The binder covered a largely helical surface of a DUF1572 domain-containing protein, where a strip of aromatic and other nonpolar side chains ran beside a polar patch rich in histidine and arginine. All structures and outcomes here were computed rather than measured, so each verdict on binding is a prediction.

Target sequence: METNKSYLESVKKLFLYYKTIGEKAIEQLEPEQLFVAVNDDTNSIAVIVKHLSGNMLSRWTDFLTSDGEKEWRNRDGEFEQTFTTKEEVMASWEKGWKCFSDALDALEPEQLSQIIYIRNEGHTVMEAINRQLAHYPYHVGQIVFYAKMLKKTEWTSLSIPKNKSNDYNAEKFSKEKSTKHFTDDELNKLK

Starting minibinder, 63 residues: GFENLSPKKQEFLEAFIRRREYSFKEGDMMILFDWLDDEMDDPEIYEFMKTPEFQALMAQDPQ

The predicted pose of the binder on its target:
Amino acid sequence: METNKSYLESVKKLFLYYKTIGEKAIEQLEPEQLFVAVNDDTNSIAVIVKHLSGNMLSRWTDFLTSDGEKEWRNRDGEFEQTFTTKEEVMASWEKGWKCFSDALDALEPEQLSQIIYIRNEGHTVMEAINRQLAHYPYHVGQIVFYAKMLKKTEWTSLSIPKNKSNDYNAEKFSKEKSTKHFTDDELNKLK
Amino acid sequence: GFENLSPKKQEFLEAFIRRREYSFKEGDMMILFDWLDDEMDDPEIYEFMKTPEFQALMAQDPQ
């Protein structure tokens, strides 16, 4: 169905957009800042990446035939600071996103209505993807937020700069109407 | 907990919860985090954001 195909194309672009935002935020940091927490009870960016990766591996490995909360998942361990280098953090980041993107790329549009389970709760595949549209971008937002707190005055905006909404809108409304995905332009700006 | 919050902190906390719910429904988390960035300019709110209590709320994740 054309609607299901359009949905899959849109979510792939959305997730690529958020992956790119997270990478550009991390890129602005010194490597040691990835391991800094606001206080002892706060997750560092490295821990947030570890949790993202653990979730992606759990949800999307063999996702059509096994529960999205794998028995081998160590969720509590995802929130422990075990990475010590930026290279480890980025390897974890890429491993999780690859697992997820491979799952999305393997989907046929008609599979979006198939029922899968997360903690024995039934979801259509579409509902399971939508569940992560709320979750993964939230953690990317946390990464951006903490990165801005750590950099303070040397931050490069990854979206609409503060106090620039009218300028942004004026640019958008100066163009003819288009059906291209909004992330196309945003991703080009981030390159 | 969130005991004895000033009216400004209480209003911020309530706004955060509602805007997070809105951002989930819209599928655009940058809306929430752009708003948080604006709020960081207020020193009282910035210090509240750094508290373990607010950080624990922001870190809530059933997934």
């Amino acid at each position: 169905m054309e609607t299901n195909k359009s949905y899959l194309e849109s979510v792939k672009k959305l997730f690529l957009y958020y992956k790119t935002i997270g990478e550009k935020a991390i890129e602005q940091l010194e490597p040691e800042q990835l391991f800094v927490a606001v206080n002892d009870d706060t997750n560092s960016i490295a821990v947030i990446v570890k949790h993202l990766s653990g979730n992606m591996l759990s949800r999307w490995t063999d996702f059509l035939t096994s529960d999205g909360e794998k028995e081998w998942r160590n969720r509590d361990g995802e929130f422990e600071q075990t990475f010590t280098t930026k290279e480890e953090v980025m390897a974890s980041w890429e491993k999780g996103w690859k697992c997820f993107s491979d799952a999305l790329d393997a989907l046929e549009p008609e599979q979006l209505s198939q029922i899968i389970y997360i903690r024995n709760e039934g979801h259509t595949v579409m509902e399971a993807i939508n569940r992560q549209l709320a979750h993964y971008p939230y953690h990317v937002g946390q990464i951006v937020f903490y990165a801005k707190m750590l950099k303070k005055t040397e931050w490069t905006s990854l979206s609409i700069p503060k106090n620039k909404s009218n300028d942004y809108n004026a640019e958008k409304f100066s163009k003819e109407k288009s059906t291209k995905h909004f992330t196309d332009d945003e991703l080009n700006k981030l390159k | 907990g969130f005991e004895n919050l000033s009216p400004k902190k209480q209003e911020f906390l309530e706004a955060f919860i509602r805007r997070r719910e809105y951002s989930f429904k819209e599928g655009d988390m940058m809306i929430l985090f752009d708003w948080l960035d604006d709020e960081m300019d207020d020193p009282e709110i910035y210090e509240f954001m750094k508290t373990p209590e607010f950080q624990a709320l922001m870190a809530q994740d059933p997934q």

At the outset, the binder's first helix leaned on target Y138, and its second followed the strip through target F145 and M149. The third and fourth reached the loop around target N39, while the binder's tail hydrogen-bonded into the polar patch. Each step applied one or two swaps to the working design, meaning the best design up to that point.

## Step 1: Positions 16 and 20

Swapping F to T at position 16 and R to F at position 20 was predicted to be deleterious. The variant could not be placed reliably on the target. Binder R20, in the first helix, had hydrogen-bonded to target Y138, which F16 only grazed. Phenylalanine cannot make that bond, though either swap may have been responsible.

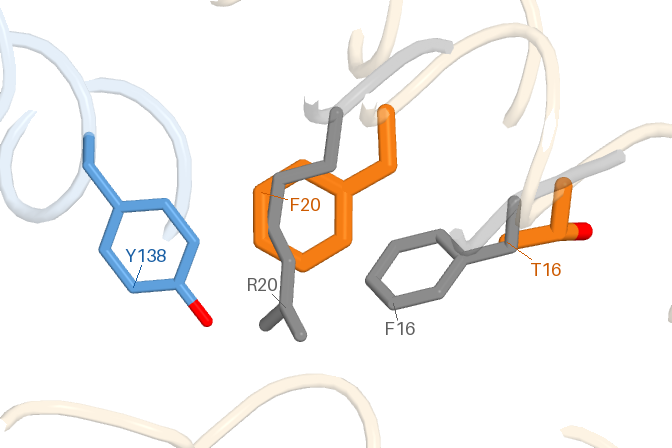
The swaps to T16 and F20 near target Y138, with old side chains gray, new ones orange and target residues blue. These views use one predicted model apiece and draw its polar contacts as dashes; the text counts only contacts that most of the models share.

## Step 2: Position 37

With D to M at position 37, predicted binding was stronger, and this became the working design. The aspartate, in the second helix, had formed a salt bridge with target K148. Methionine instead lay against target V144, F145 and K148, with a backbone hydrogen bond to the lysine, and binder M40 also reached K148. Nonpolar packing was apparently worth more here than the charge pair, which is plausible because water competes with exposed salt bridges.

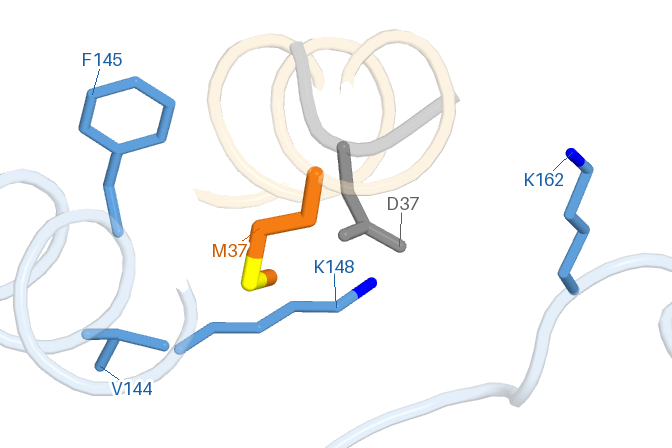
D to M at position 37, beside target V144, F145 and K148.

## Step 3: Positions 33 and 37

F to V at position 33, together with M to Y at position 37, weakened predicted binding. Binder F33 had spanned target Y138, G141, Q142 and F145, whereas the smaller valine reached only G141. The tyrosine kept target K148 but traded V144 and F145 for W155. Both swaps uncovered part of the strip, so both may have contributed.

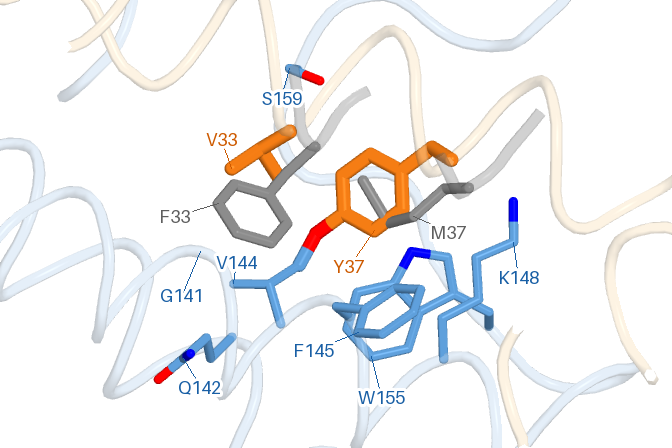
The swaps to V33 and Y37, with target G141, F145, K148 and W155.

## Step 4: Positions 27 and 55

Combining G to I at position 27 with Q to S at position 55 was predicted to be strongly deleterious. Binder G27 had sat in a loop just brushing target Y18, and Q55, in the fourth helix, had hydrogen-bonded to target Y146. No dependable complex emerged, so the contacts could not assign a cause.

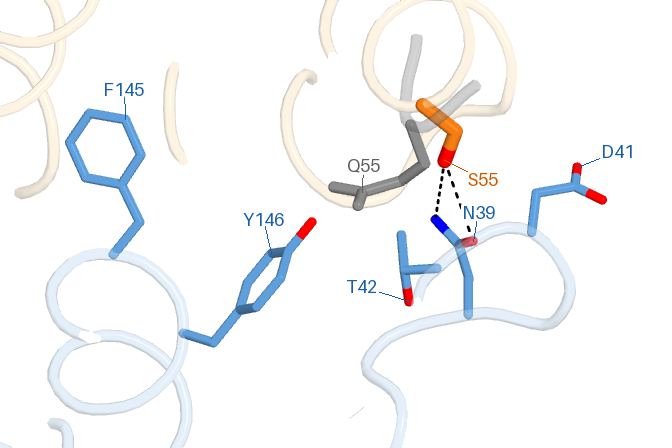
Q to S at position 55, near target N39, T42 and Y146.

## Step 5: Position 46

The swap of Y to F at position 46 was predicted to be neutral and was not kept. Either ring, projecting from the third helix, rested on target M149, suggesting that the hydroxyl added little.

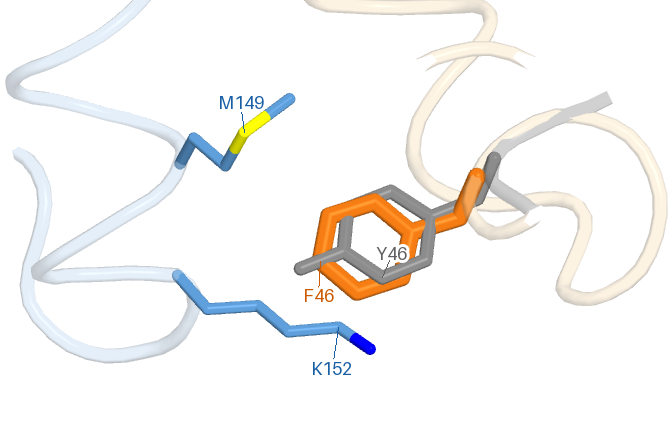
Y to F at position 46, beside target M149 and K152.

## Step 6: Positions 46 and 55

Pairing Y to F at position 46 with Q to S at position 55 was predicted to be beneficial, and both swaps were carried forward. Binder F46 still touched target M149. The short serine gave up target Y146 and hydrogen-bonded to target N39 and T42, while binder T51 and P52 also engaged N39. Since F46 alone had been neutral, the gain probably came from serine letting the binder settle against this loop, at least with F46 present.

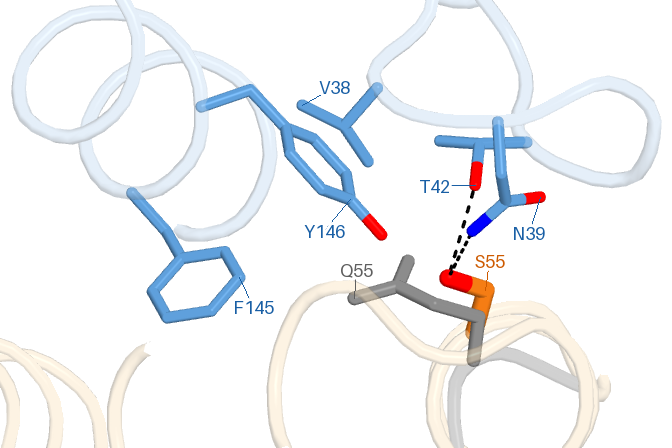
Q to S at position 55, among target N39, T42 and Y146.

## Step 7: Positions 33 and 37

After F to Y at position 33 and M to Q at position 37, predicted binding was much weaker. The model found no convincing arrangement for the pair of proteins. Binder F33 had lain over target G141 and F145, and M37 against target V144 and K148. Both swaps added polar groups, which may have been costly to bury on this greasy surface.

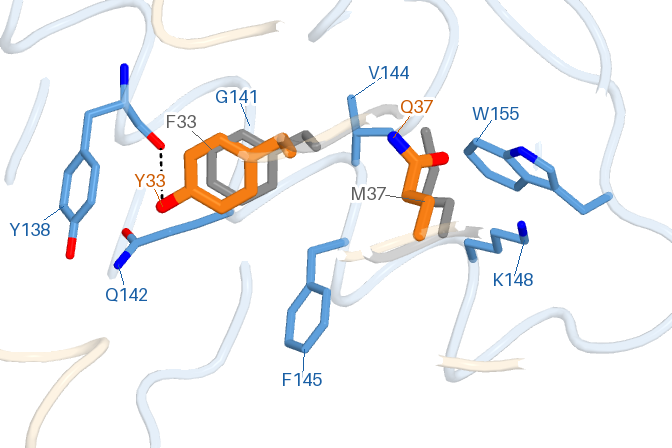
The swaps to Y33 and Q37, with target G141, V144, F145 and K148.

## Step 8: Positions 40 and 63

M to E at position 40 plus Q to S at position 63 sharply weakened predicted binding. The binder's placement became uncertain. Its M40 had covered target F145, K148 and M149, a poor setting for a buried charge, while its terminal Q63 had hydrogen-bonded to target R131 and Q132, perhaps beyond serine's reach. Either change could explain the loss.

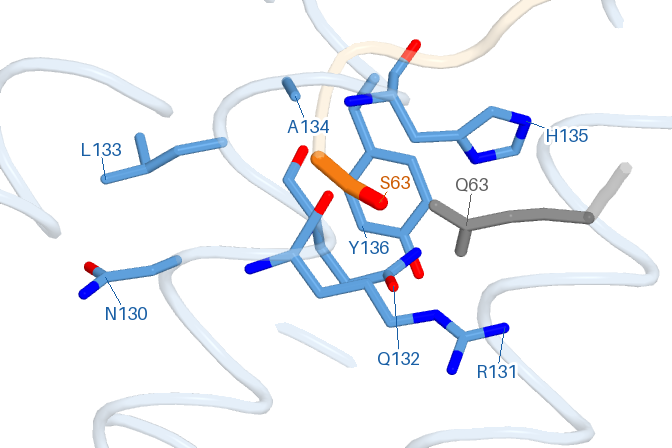
Q to S at position 63, overlaid on the earlier design's pose near target R131, Q132 and H135.

## Step 9: Positions 36 and 52

Swapping L to I at position 36 and P to L at position 52 was predicted to be highly deleterious. Binder L36 had touched target F145, and P52 had touched target N39, but the variant gave no trustworthy complex. Isoleucine branches near the backbone and proline often suits the start of a helix, so the binder's own shape may have suffered.

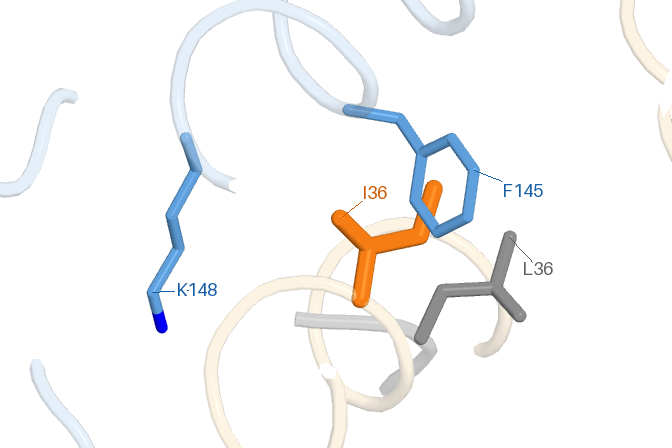
L to I at position 36, overlaid on the earlier design's pose beside target F145 and K148.

## Step 10: Positions 61 and 63

With D to Y at position 61 and Q to N at position 63, predicted binding was far weaker. No reliable binding mode remained. Binder D61 had hydrogen-bonded to target H51, H135 and H139 and paired with the charge of target R75. A bulky, neutral tyrosine seemed unlikely to preserve that network, and asparagine shortened the reach toward target R131 and Q132.

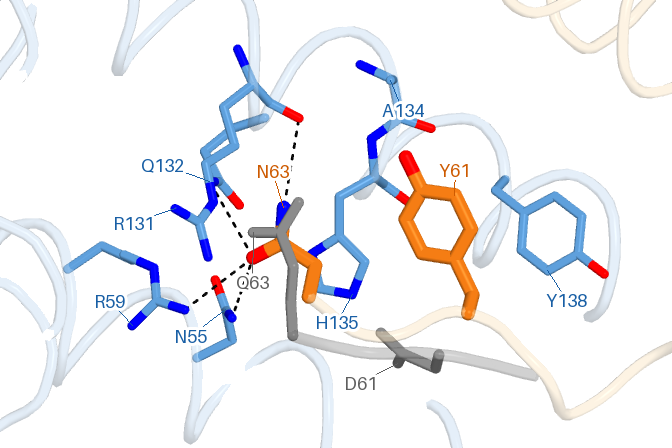
The swaps to Y61 and N63, near target N55, R131, Q132 and H135.

## Step 11: Position 55

On its own, S to D at position 55 was predicted to be strongly deleterious. Aspartate touched target T42 and hydrogen-bonded to target Y146, but serine's bonds to N39 and T42 vanished, as did the backbone bond from binder T51 to N39. As with glutamine, bonding to Y146 seemed a poor substitute for holding the loop. Repulsion from nearby target D41 may have added to the cost.

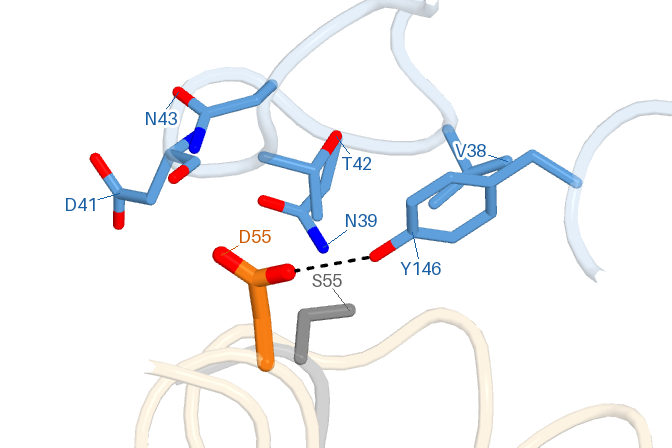
S to D at position 55, among target N39, D41, T42 and Y146.

## Step 12: Positions 24 and 46

F to E at position 24 and F to M at position 46 left predicted binding much weaker. Binder F24, in the first helix, had covered target A134 and Y138, whereas glutamate made no lasting contact, and binder R20 and M29 lost contacts too. Binder M46 still met target M149. This pointed toward position 24, although the swaps were not tested apart.

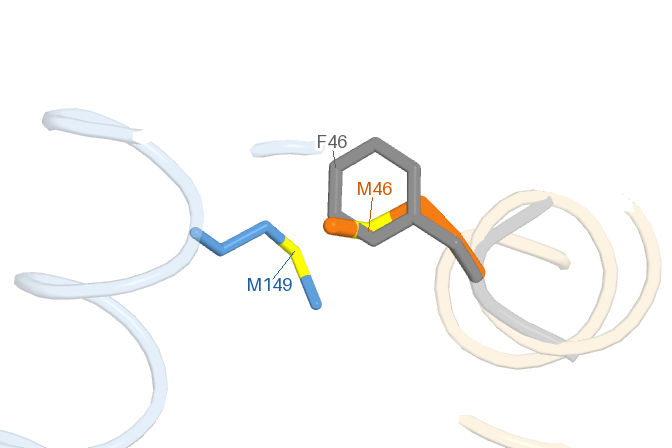
F to M at position 46, beside target M149.

## Step 13: Positions 37 and 59

For M to A at position 37 with A to S at position 59, the prediction was strongly deleterious. Binder A37 kept target K148 but no longer reached V144, and the salt bridge from binder D41 to target K162 disappeared. Position 59 only skimmed target Q142 with either residue, making the loss of methionine the likelier cause.

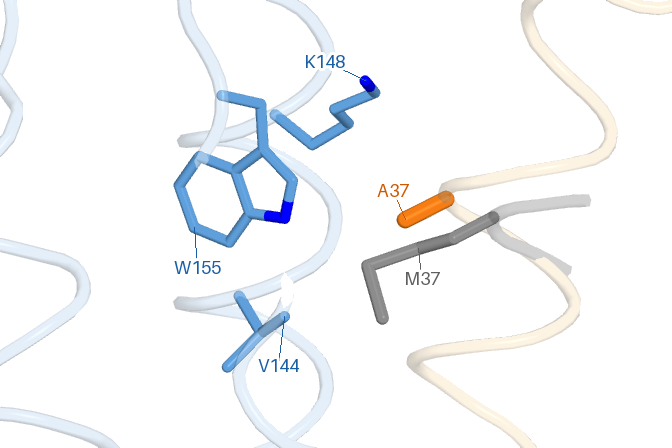
M to A at position 37, with target V144, K148 and W155.

## Step 14: Positions 20 and 58

R to K at position 20 and M to L at position 58 strengthened predicted binding, and both entered the working design. Lysine hydrogen-bonded to target Y138, which arginine by then merely touched. Leucine, in the fourth helix, retained the backbone bonds to target Y138 and Q142 and extended the packing from F145 to Y146. Each conservative swap added a contact, so neither could claim sole credit.

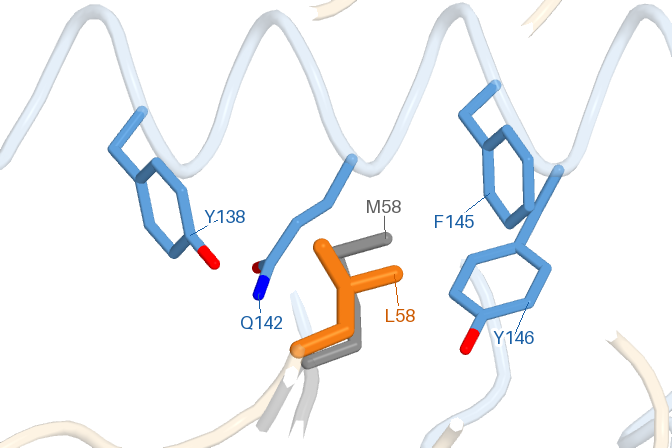
M to L at position 58, among target Y138, Q142, F145 and Y146.

## Step 15: Position 27

Made alone, G to I at position 27 was predicted to be highly deleterious. The binder no longer found a well-defined place on the target. Glycine's faint contact with target Y18 hardly explained this, but glycine permits tight turns, and a branched side chain may have strained the binder's loop.

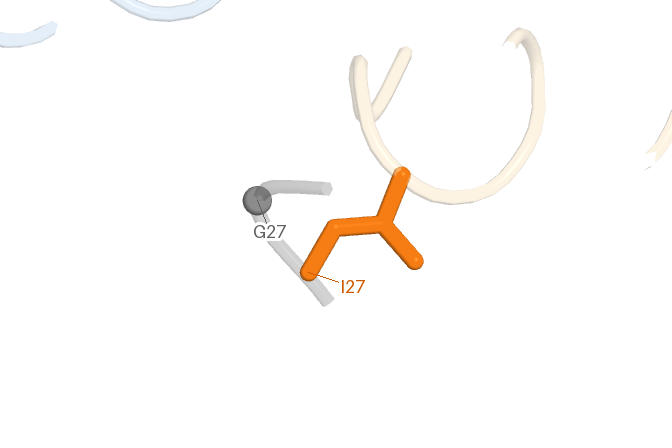
G to I at position 27, overlaid on the earlier design's pose, with no target residue close enough to draw.

## Step 16: Positions 23 and 27

When S to A at position 23 accompanied G to I at position 27, predicted binding was stronger, and both swaps were kept. Binder I27 now nestled against target L133 and A134, and binder M29 gained A134 while losing its backbone bond to target Y18. Position 23 made no steady contact with the target before or after, yet it alone distinguished this variant from the previous one. Alanine may have stabilized the end of the first helix or helped the loop accommodate isoleucine.

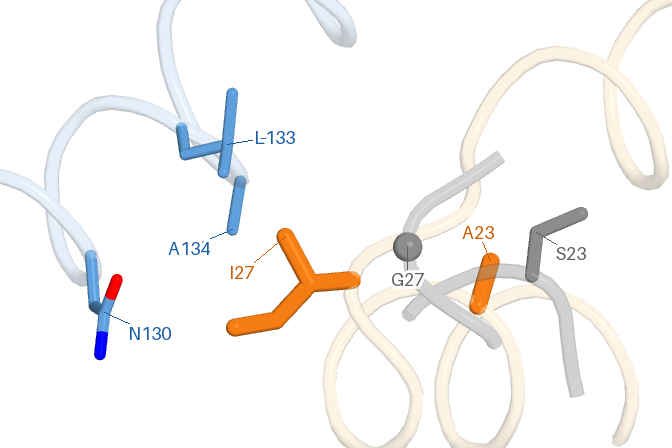
The swaps to A23 and I27, near target N130, L133 and A134.

## Step 17: Positions 36 and 63

L to Q at position 36 with Q to I at position 63 made predicted binding far weaker. No credible complex was obtained. One swap put a polar amide where leucine had met target F145, and the other removed the amide that bonded to target R131 and Q132. Either mismatch might have sufficed.

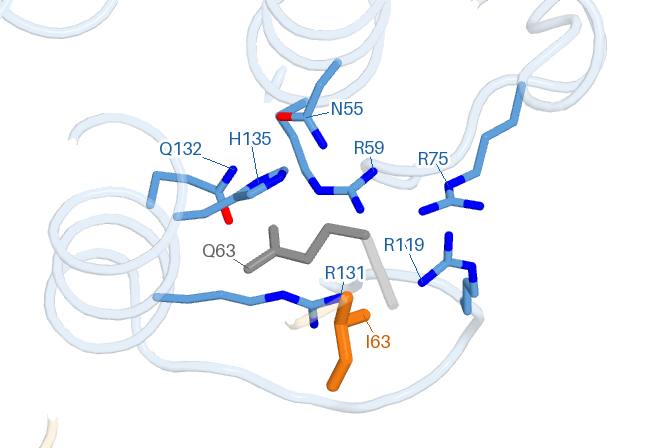
Q to I at position 63, near target R75, R131, Q132 and H135.

## The resulting design

The working design from step 16 was the best overall, with much stronger predicted binding than the start. It carried the new residues K20, A23, I27, M37, F46, S55 and L58.

Final sequence: GFENLSPKKQEFLEAFIRRKEYAFKEIDMMILFDWLMDEMDDPEIFEFMKTPEFSALLAQDPQ

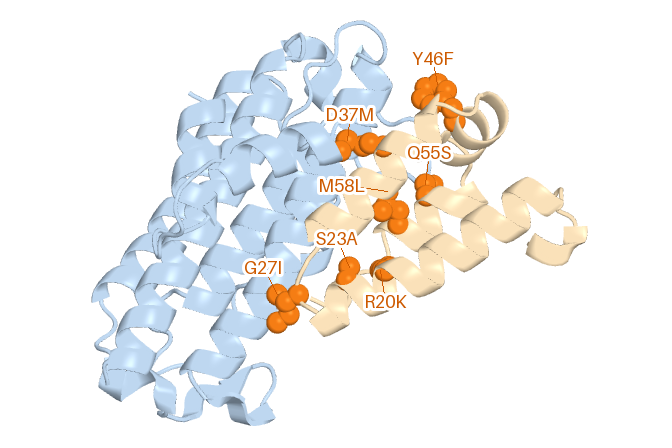
The final complex, with the target pale blue, the binder pale orange and the changed side chains as orange spheres.

The predictions favored broad nonpolar coverage of the target helix from L133 to M149. Binder F24, I27 and M29 covered one end, F33, L36, M37 and L58 the middle, and M40 and F46 the other end. Methionine outperformed aspartate at position 37, while position 46 accepted either phenylalanine or tyrosine. Isoleucine at position 27 was favored only alongside alanine at position 23.

Around this core, the predictions favored polar groups of suitable reach: binder K20 at target Y138, a small S55 at target N39 and T42, and binder D61 and Q63 in the histidine and arginine patch. They disfavored aspartate at position 55, along with variants that replaced those tail residues or made the core side chains smaller or more polar, though the evidence on tail and core came from paired swaps.